An aspartate on a helix of the target, a coil containing protein from unclassified Caudoviricetes, lies at the centre of the site considered here, with other acidic residues around it and a strand alongside. The binder is a nanobody. All structures and binding effects described here are inferred by computation, not observed in experiments.

Target sequence: MSNITIKEEFLAGTSFKAAITEARDLSRRMSVAYVEFQFNGVTCNIGQDADLFLAEEDYRDGATRITYA

Starting nanobody: QVQLVESGGGSVQAGGSLRLSCAASGKTFSRHDRGWFRQAPGKEREGVAALTSNGGSTYYADSVKGRFTVSLDNAKNTVYLQMNSLKPEDTALYYCAAGSPGLAERLSVAFVNYWGQGTQVTVSA

Numbering is sequential along each chain, with no antibody scheme, and every mutation is in the binder. The central aspartate is target D58. At the start, the binder's CDR1 loop meets the helix through K27, R31 and H32, while CDR3 follows the target strand from R65 to Y68 and also reaches D58.

## Arginine at 100

Does S100R, in CDR3, reduce the binder's affinity for the target? Yes, predicted affinity falls sharply. Binder S100 hydrogen-bonds to the backbone of target T67 and rests against Y68. With arginine, no reliable complex emerges, perhaps because a long side chain fits poorly so near the strand. The starting nanobody remains the working design.

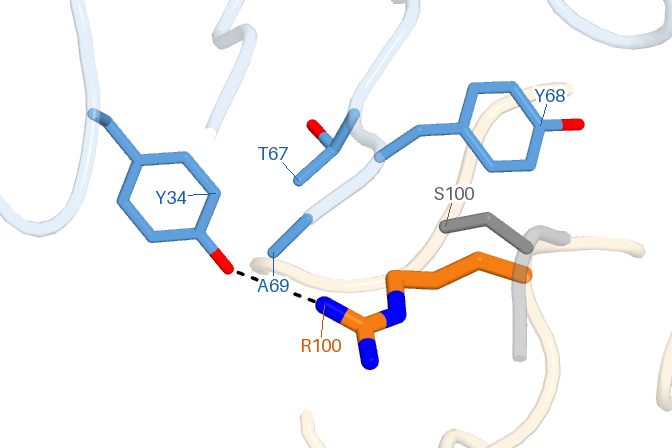
S100R near target Y34, T67, Y68 and A69, with the old side chain in gray, the new one in orange and target residues in blue. Dashes in these pictures mark polar contacts in a single prediction; the text goes by what most predictions agree on, which may be fewer bonds.

## Three neighbours in CDR3

Tighter or looser binding after V112D, N113H and Y114H? Much looser, by prediction. Binder V112 only grazes target R65, but binder N113 and Y114 both hydrogen-bond to target D58. The variant cannot be placed on the target with confidence, so it is dropped, with no single mutation identifiable as the cause.

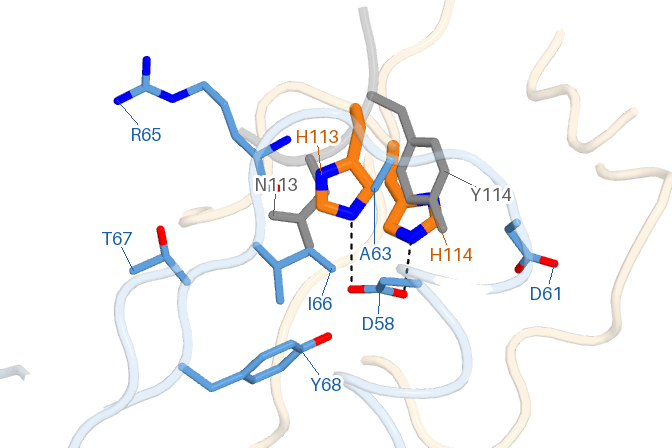
N113H and Y114H beside target D58, D61, A63 and R65 to Y68.

## Threonine, aspartate and tryptophan

Would S100T, R106D and Y114W strengthen how the binder grips the target? No, the modelled grip weakens greatly. Of these CDR3 residues, S100 meets the target strand, R106 has no lasting contact, and Y114 lies against target D58, D61 and A63. Added bulk may be the trouble, but the variant's placement is too uncertain to tell. None is kept.

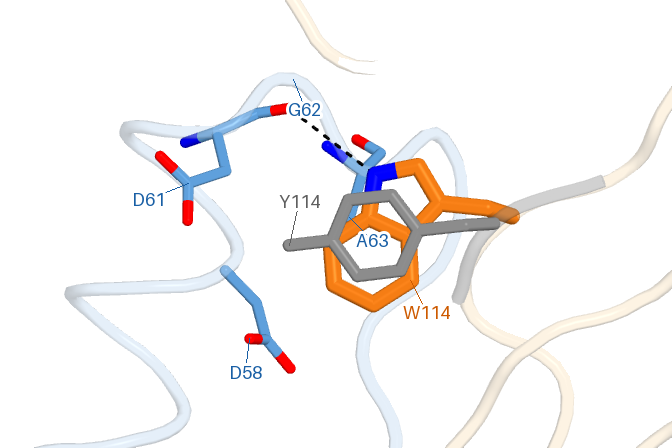
Y114W with target D58, D61, G62 and A63.

## Glutamine, tryptophan and proline

Does binding get worse or better with R31Q, F111W and N113P? Worse, the prediction says. Binder Q31 loses the salt bridge to target D51. Proline at 113, lacking both a backbone NH and a polar side chain, gives up hydrogen bonds to target D58, T64 and Y68, and binder K27 loses its bridge to D58. These losses probably outweigh binder W111's added contact with target Y34, and the variant is set aside.

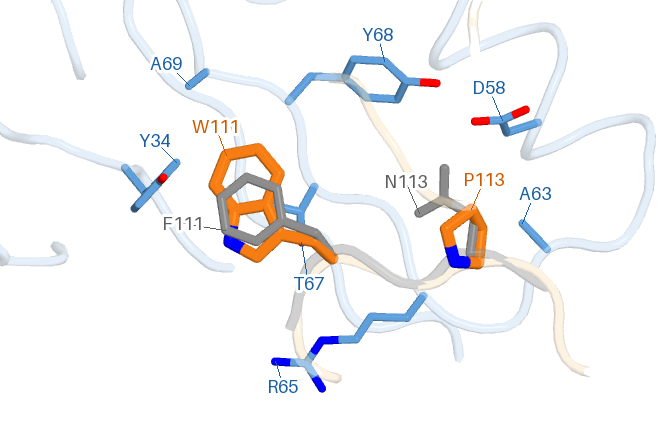
N113P and F111W among target Y34, D58, A63, T67 and Y68.

## Methionine at 110

Does A110M, in CDR3, reduce affinity? No, it raises the predicted affinity. Alanine holds target R65 and T67 through backbone hydrogen bonds. Methionine keeps those and lays its long, flexible side chain against target Y34, N45 and T67, which likely explains the gain. A110M joins the working design.

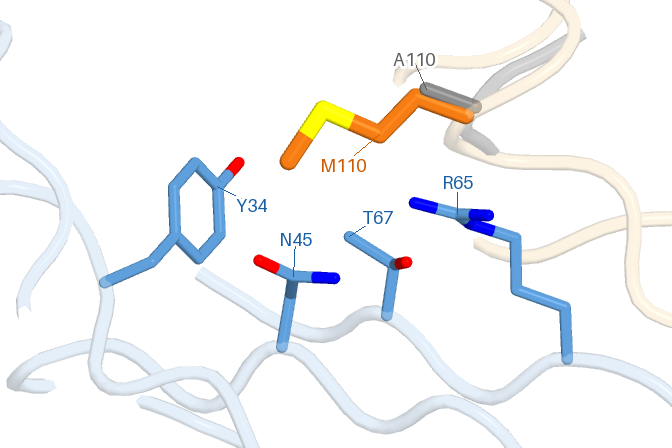
A110M with target Y34, N45, R65 and T67.

## Arginine at 110, tyrosine at 113

Tighter or looser after M110R and N113Y? Far looser in the computed result. Binder M110 and N113 together fasten CDR3 along target T64, R65 and T67, and the variant has no dependable bound arrangement. Tyrosine may be too large for position 113, though the pair does not isolate it. The working design stands.

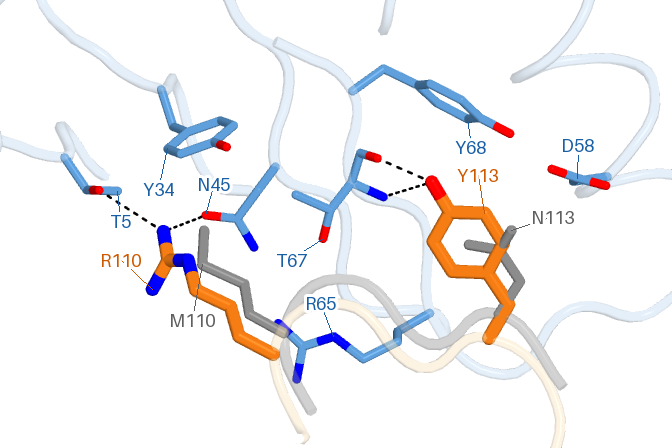
N113Y and M110R near target Y34, N45, D58, R65, T67 and Y68.

## Glutamate at 33, phenylalanine at 114

Would D33E and Y114F strengthen the grip? Yes, stronger binding is predicted, and both are carried forward. Position 33, in CDR1, makes no stable target contact with either residue. Binder F114 lacks tyrosine's hydroxyl and its hydrogen bond to target D58, but the ring now covers G62 as well as D58, D61 and A63.

Nearby, binder N113 gains a hydrogen bond to target D58, and binder H32 one to target Y68, while hydrogen bonds to target R65 are lost. The ring may settle better without its hydroxyl, but a contribution from D33E cannot be excluded.

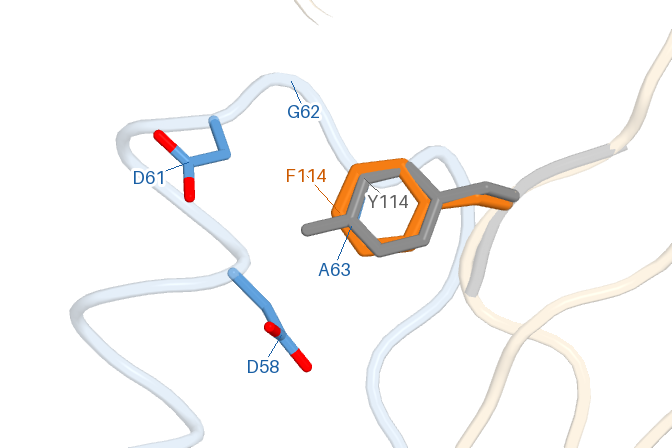
Y114F against target D58, D61, G62 and A63.

## Glycine, arginine and histidine

Can you tell me whether binding gets worse or better with S100G, M110R and N113H? Better, most likely, going by the model. Binder G100 gives up serine's hydrogen bond to target T67, and R110 keeps its backbone bond to T67 but loses methionine's packing. Binder H113 retains the bonds to target D58 and T64, adds one to the T67 backbone, and lies along the strand from R65 to Y68.

A ring that both packs and hydrogen-bonds plausibly repays the losses, although the credit belongs to the set. All three enter the working design.

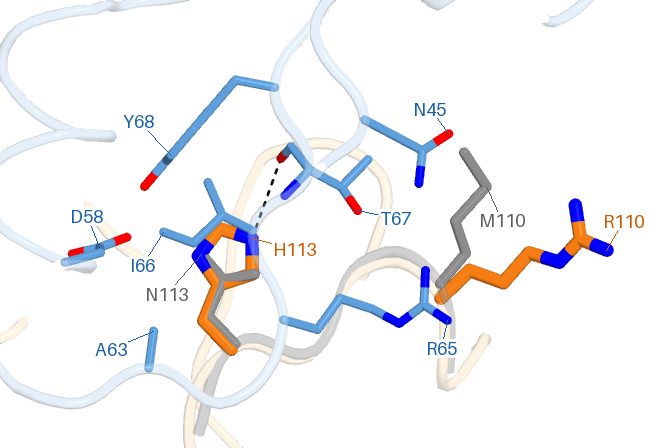
N113H and M110R with target N45, D58, A63 and R65 to Y68.

## Short polar side chains in CDR3

Do R110N, V112D and H113T reduce affinity? Yes, the expected drop is large, and they are discarded. Threonine is probably too short to reproduce binder H113's reach from target D58 to the strand, and D112 brings negative charge toward an acidic site. Without a trustworthy model of this complex, both explanations remain guesses.

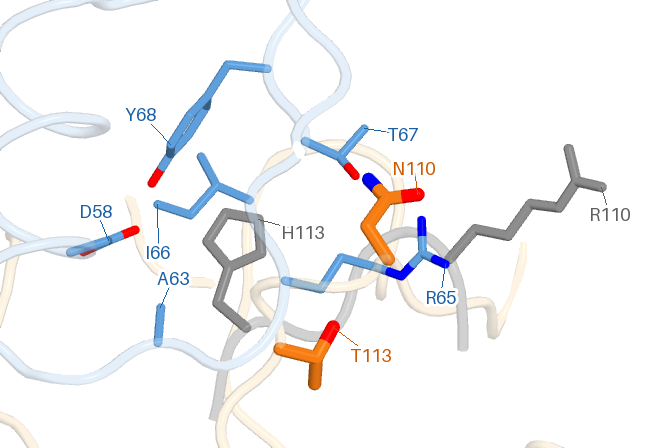
H113T and R110N, with the variant laid onto the earlier design's pose, near target D58, A63 and R65 to Y68.

## Valine at 113

Tighter or looser after H113V alone? Much looser, as computed. Valine still touches target D58 and Y68, but the hydrogen bonds at this position vanish along with most of the strand contact. Binder F111 also leaves target T67, and binder F114 leaves target G62. A small hydrophobic group seems unable to replace the polar ring, so histidine stays.

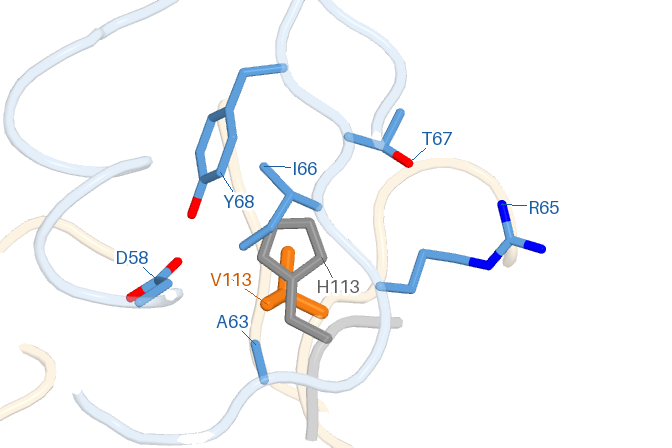
H113V beside target D58, A63 and R65 to Y68.

## Histidine at 111

Would F111H strengthen the binder's hold? No, predicted binding stays roughly where it was. Either ring rests on target T67, suggesting that this CDR3 position accepts a flat side chain whether polar or not. The working design keeps F111.

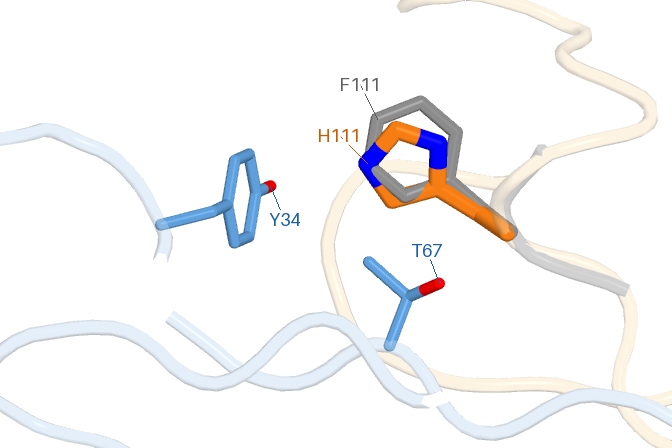
F111H with target Y34 and T67.

## Arginine at 114

Is binding worse or better with F114R? Far worse, according to the prediction. Arginine hydrogen-bonds to the backbone of target D61 and touches G62, but forms no salt bridge and loses the ring's packing on D58, D61 and A63. Acidic as it is, this patch appears to reward a flat face more than a positive charge. F114 is retained.

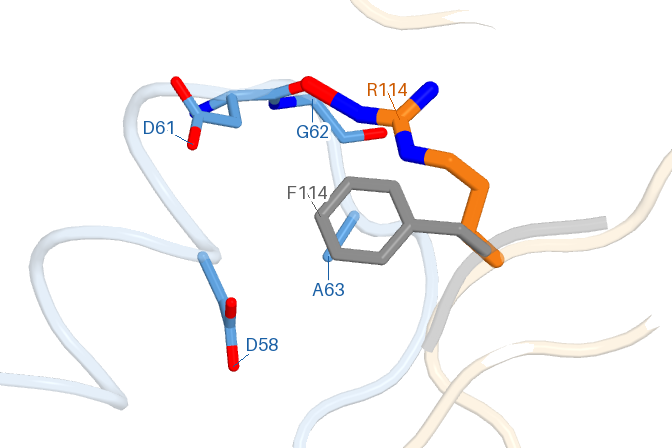
F114R near target D58, D61, G62 and A63.

## Alanine, tyrosine and asparagine

Do K27A, R110Y and F114N reduce affinity? Yes, modelled affinity falls steeply. Alanine removes binder K27's salt bridges to target E57, D58 and D61, and N114 scarcely reaches the patch that phenylalanine covers. Binder Y110 gains packing against target Y34, N45 and T67 and a hydrogen bond to N45, apparently too little to compensate. None is adopted.

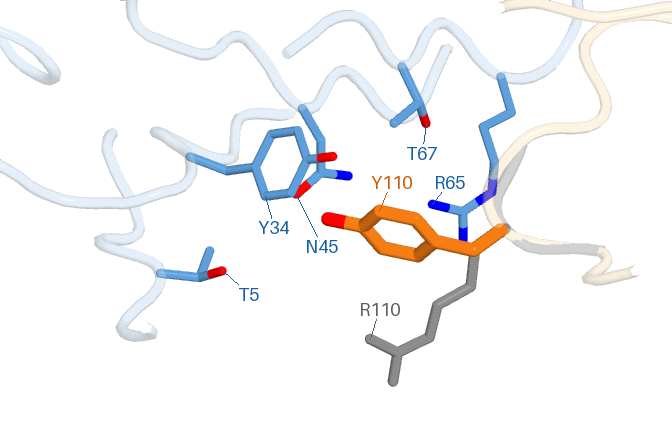
R110Y among target T5, Y34, N45, R65 and T67.

## Glutamine at 31, glutamate at 100

Tighter or looser after R31Q and G100E? Much looser, the model suggests. The salt bridge from binder R31 to target D51 disappears. Binder E100 settles against target T67 and Y68, while its neighbour P101 loses contact with Y68. Both mutations make the binder more negative, which probably suits this acidic site poorly. The working design is unchanged.

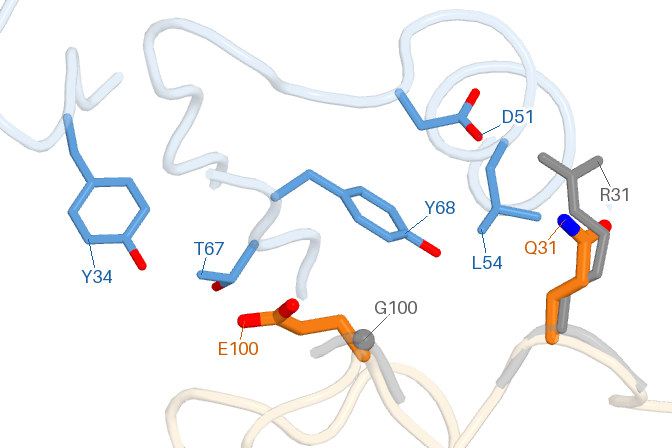
G100E and R31Q with target Y34, D51, L54, T67 and Y68.

## Tyrosine at 32 with two reversions

Would H32Y, H113N and F114Y strengthen the grip? No, it is predicted to weaken greatly. Binder Y32 makes histidine's contacts with target L54 and D58. Binder N113 still hydrogen-bonds to D58 but covers less of the strand and lacks the bond to target T64, while Y114 trades contact with target G62 for a bond to D58. The reduced packing may matter, though the contacts do not fully explain so large a drop. The variant is left behind.

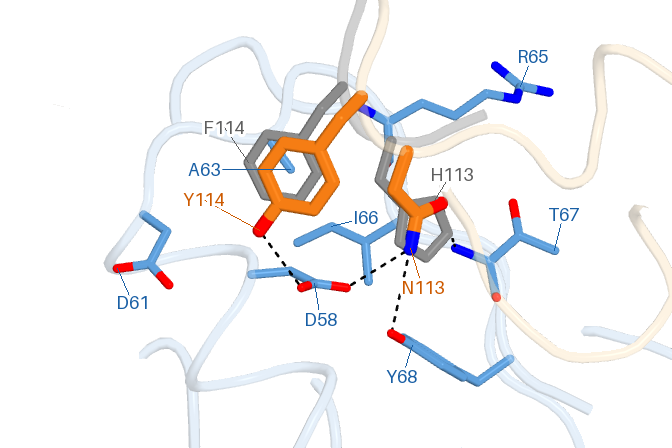
H113N and F114Y beside target D58, D61, A63 and R65 to Y68.

## Arginine, glutamate and proline

Can you tell me whether K27R, R31E and G100P make binding worse or better? Much worse is the prediction. Binder R27 preserves lysine's salt bridges, but E31 reverses a charge and loses the bridge to target D51. Binder P100 touches target Y68 in place of P101. New backbone hydrogen bonds to target D61 and R65 do not rescue the variant, which is not kept. The charge reversal is a plausible cause, though it is not tested alone.

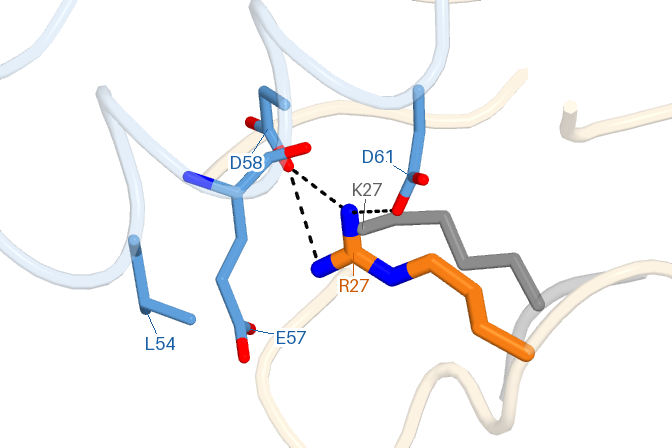
K27R with target L54, E57, D58 and D61.

## What the target wants

The best design overall carries D33E, S100G, A110R, N113H and Y114F. It is predicted to bind far better than the starting nanobody, with a confidently modelled interface.

Final sequence: QVQLVESGGGSVQAGGSLRLSCAASGKTFSRHERGWFRQAPGKEREGVAALTSNGGSTYYADSVKGRFTVSLDNAKNTVYLQMNSLKPEDTALYYCAAGGPGLAERLSVRFVHFWGQGTQVTVSA

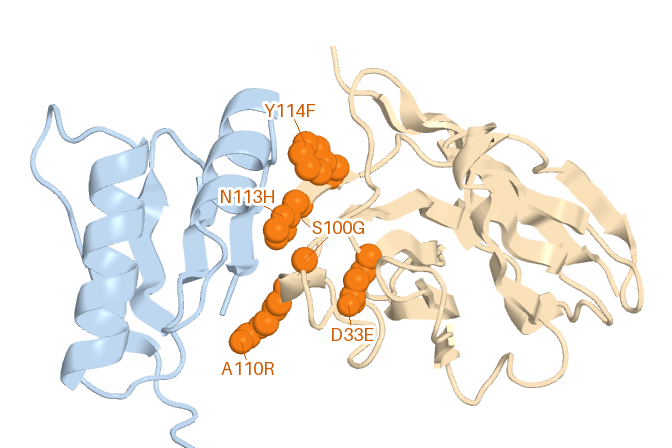
The whole final complex, with the target in pale blue, the binder in pale orange and side chains that differ from the start as orange spheres.

In CDR1, the predictions favor positive charges facing the target's acids: binder K27 toward E57, D58 and D61, and binder R31 toward D51. Binder H32 adds a hydrogen bond to target D58. In CDR3, they favor histidine at 113, linking target D58 to the strand, and phenylalanine at 114, covering target D58 and D61 to A63. Single mutations support both of these choices.

Other binder positions allow more freedom. Position 110 holds target T67 through its backbone, with methionine preferred to alanine and arginine workable in combination, and 111 accepts phenylalanine or histidine. Position 100 seems best kept small. The predictions argue against valine at 113, arginine at 100 or 114, and, on the less direct evidence of combined mutations, giving up the CDR1 salt bridges or adding negative charge at the interface.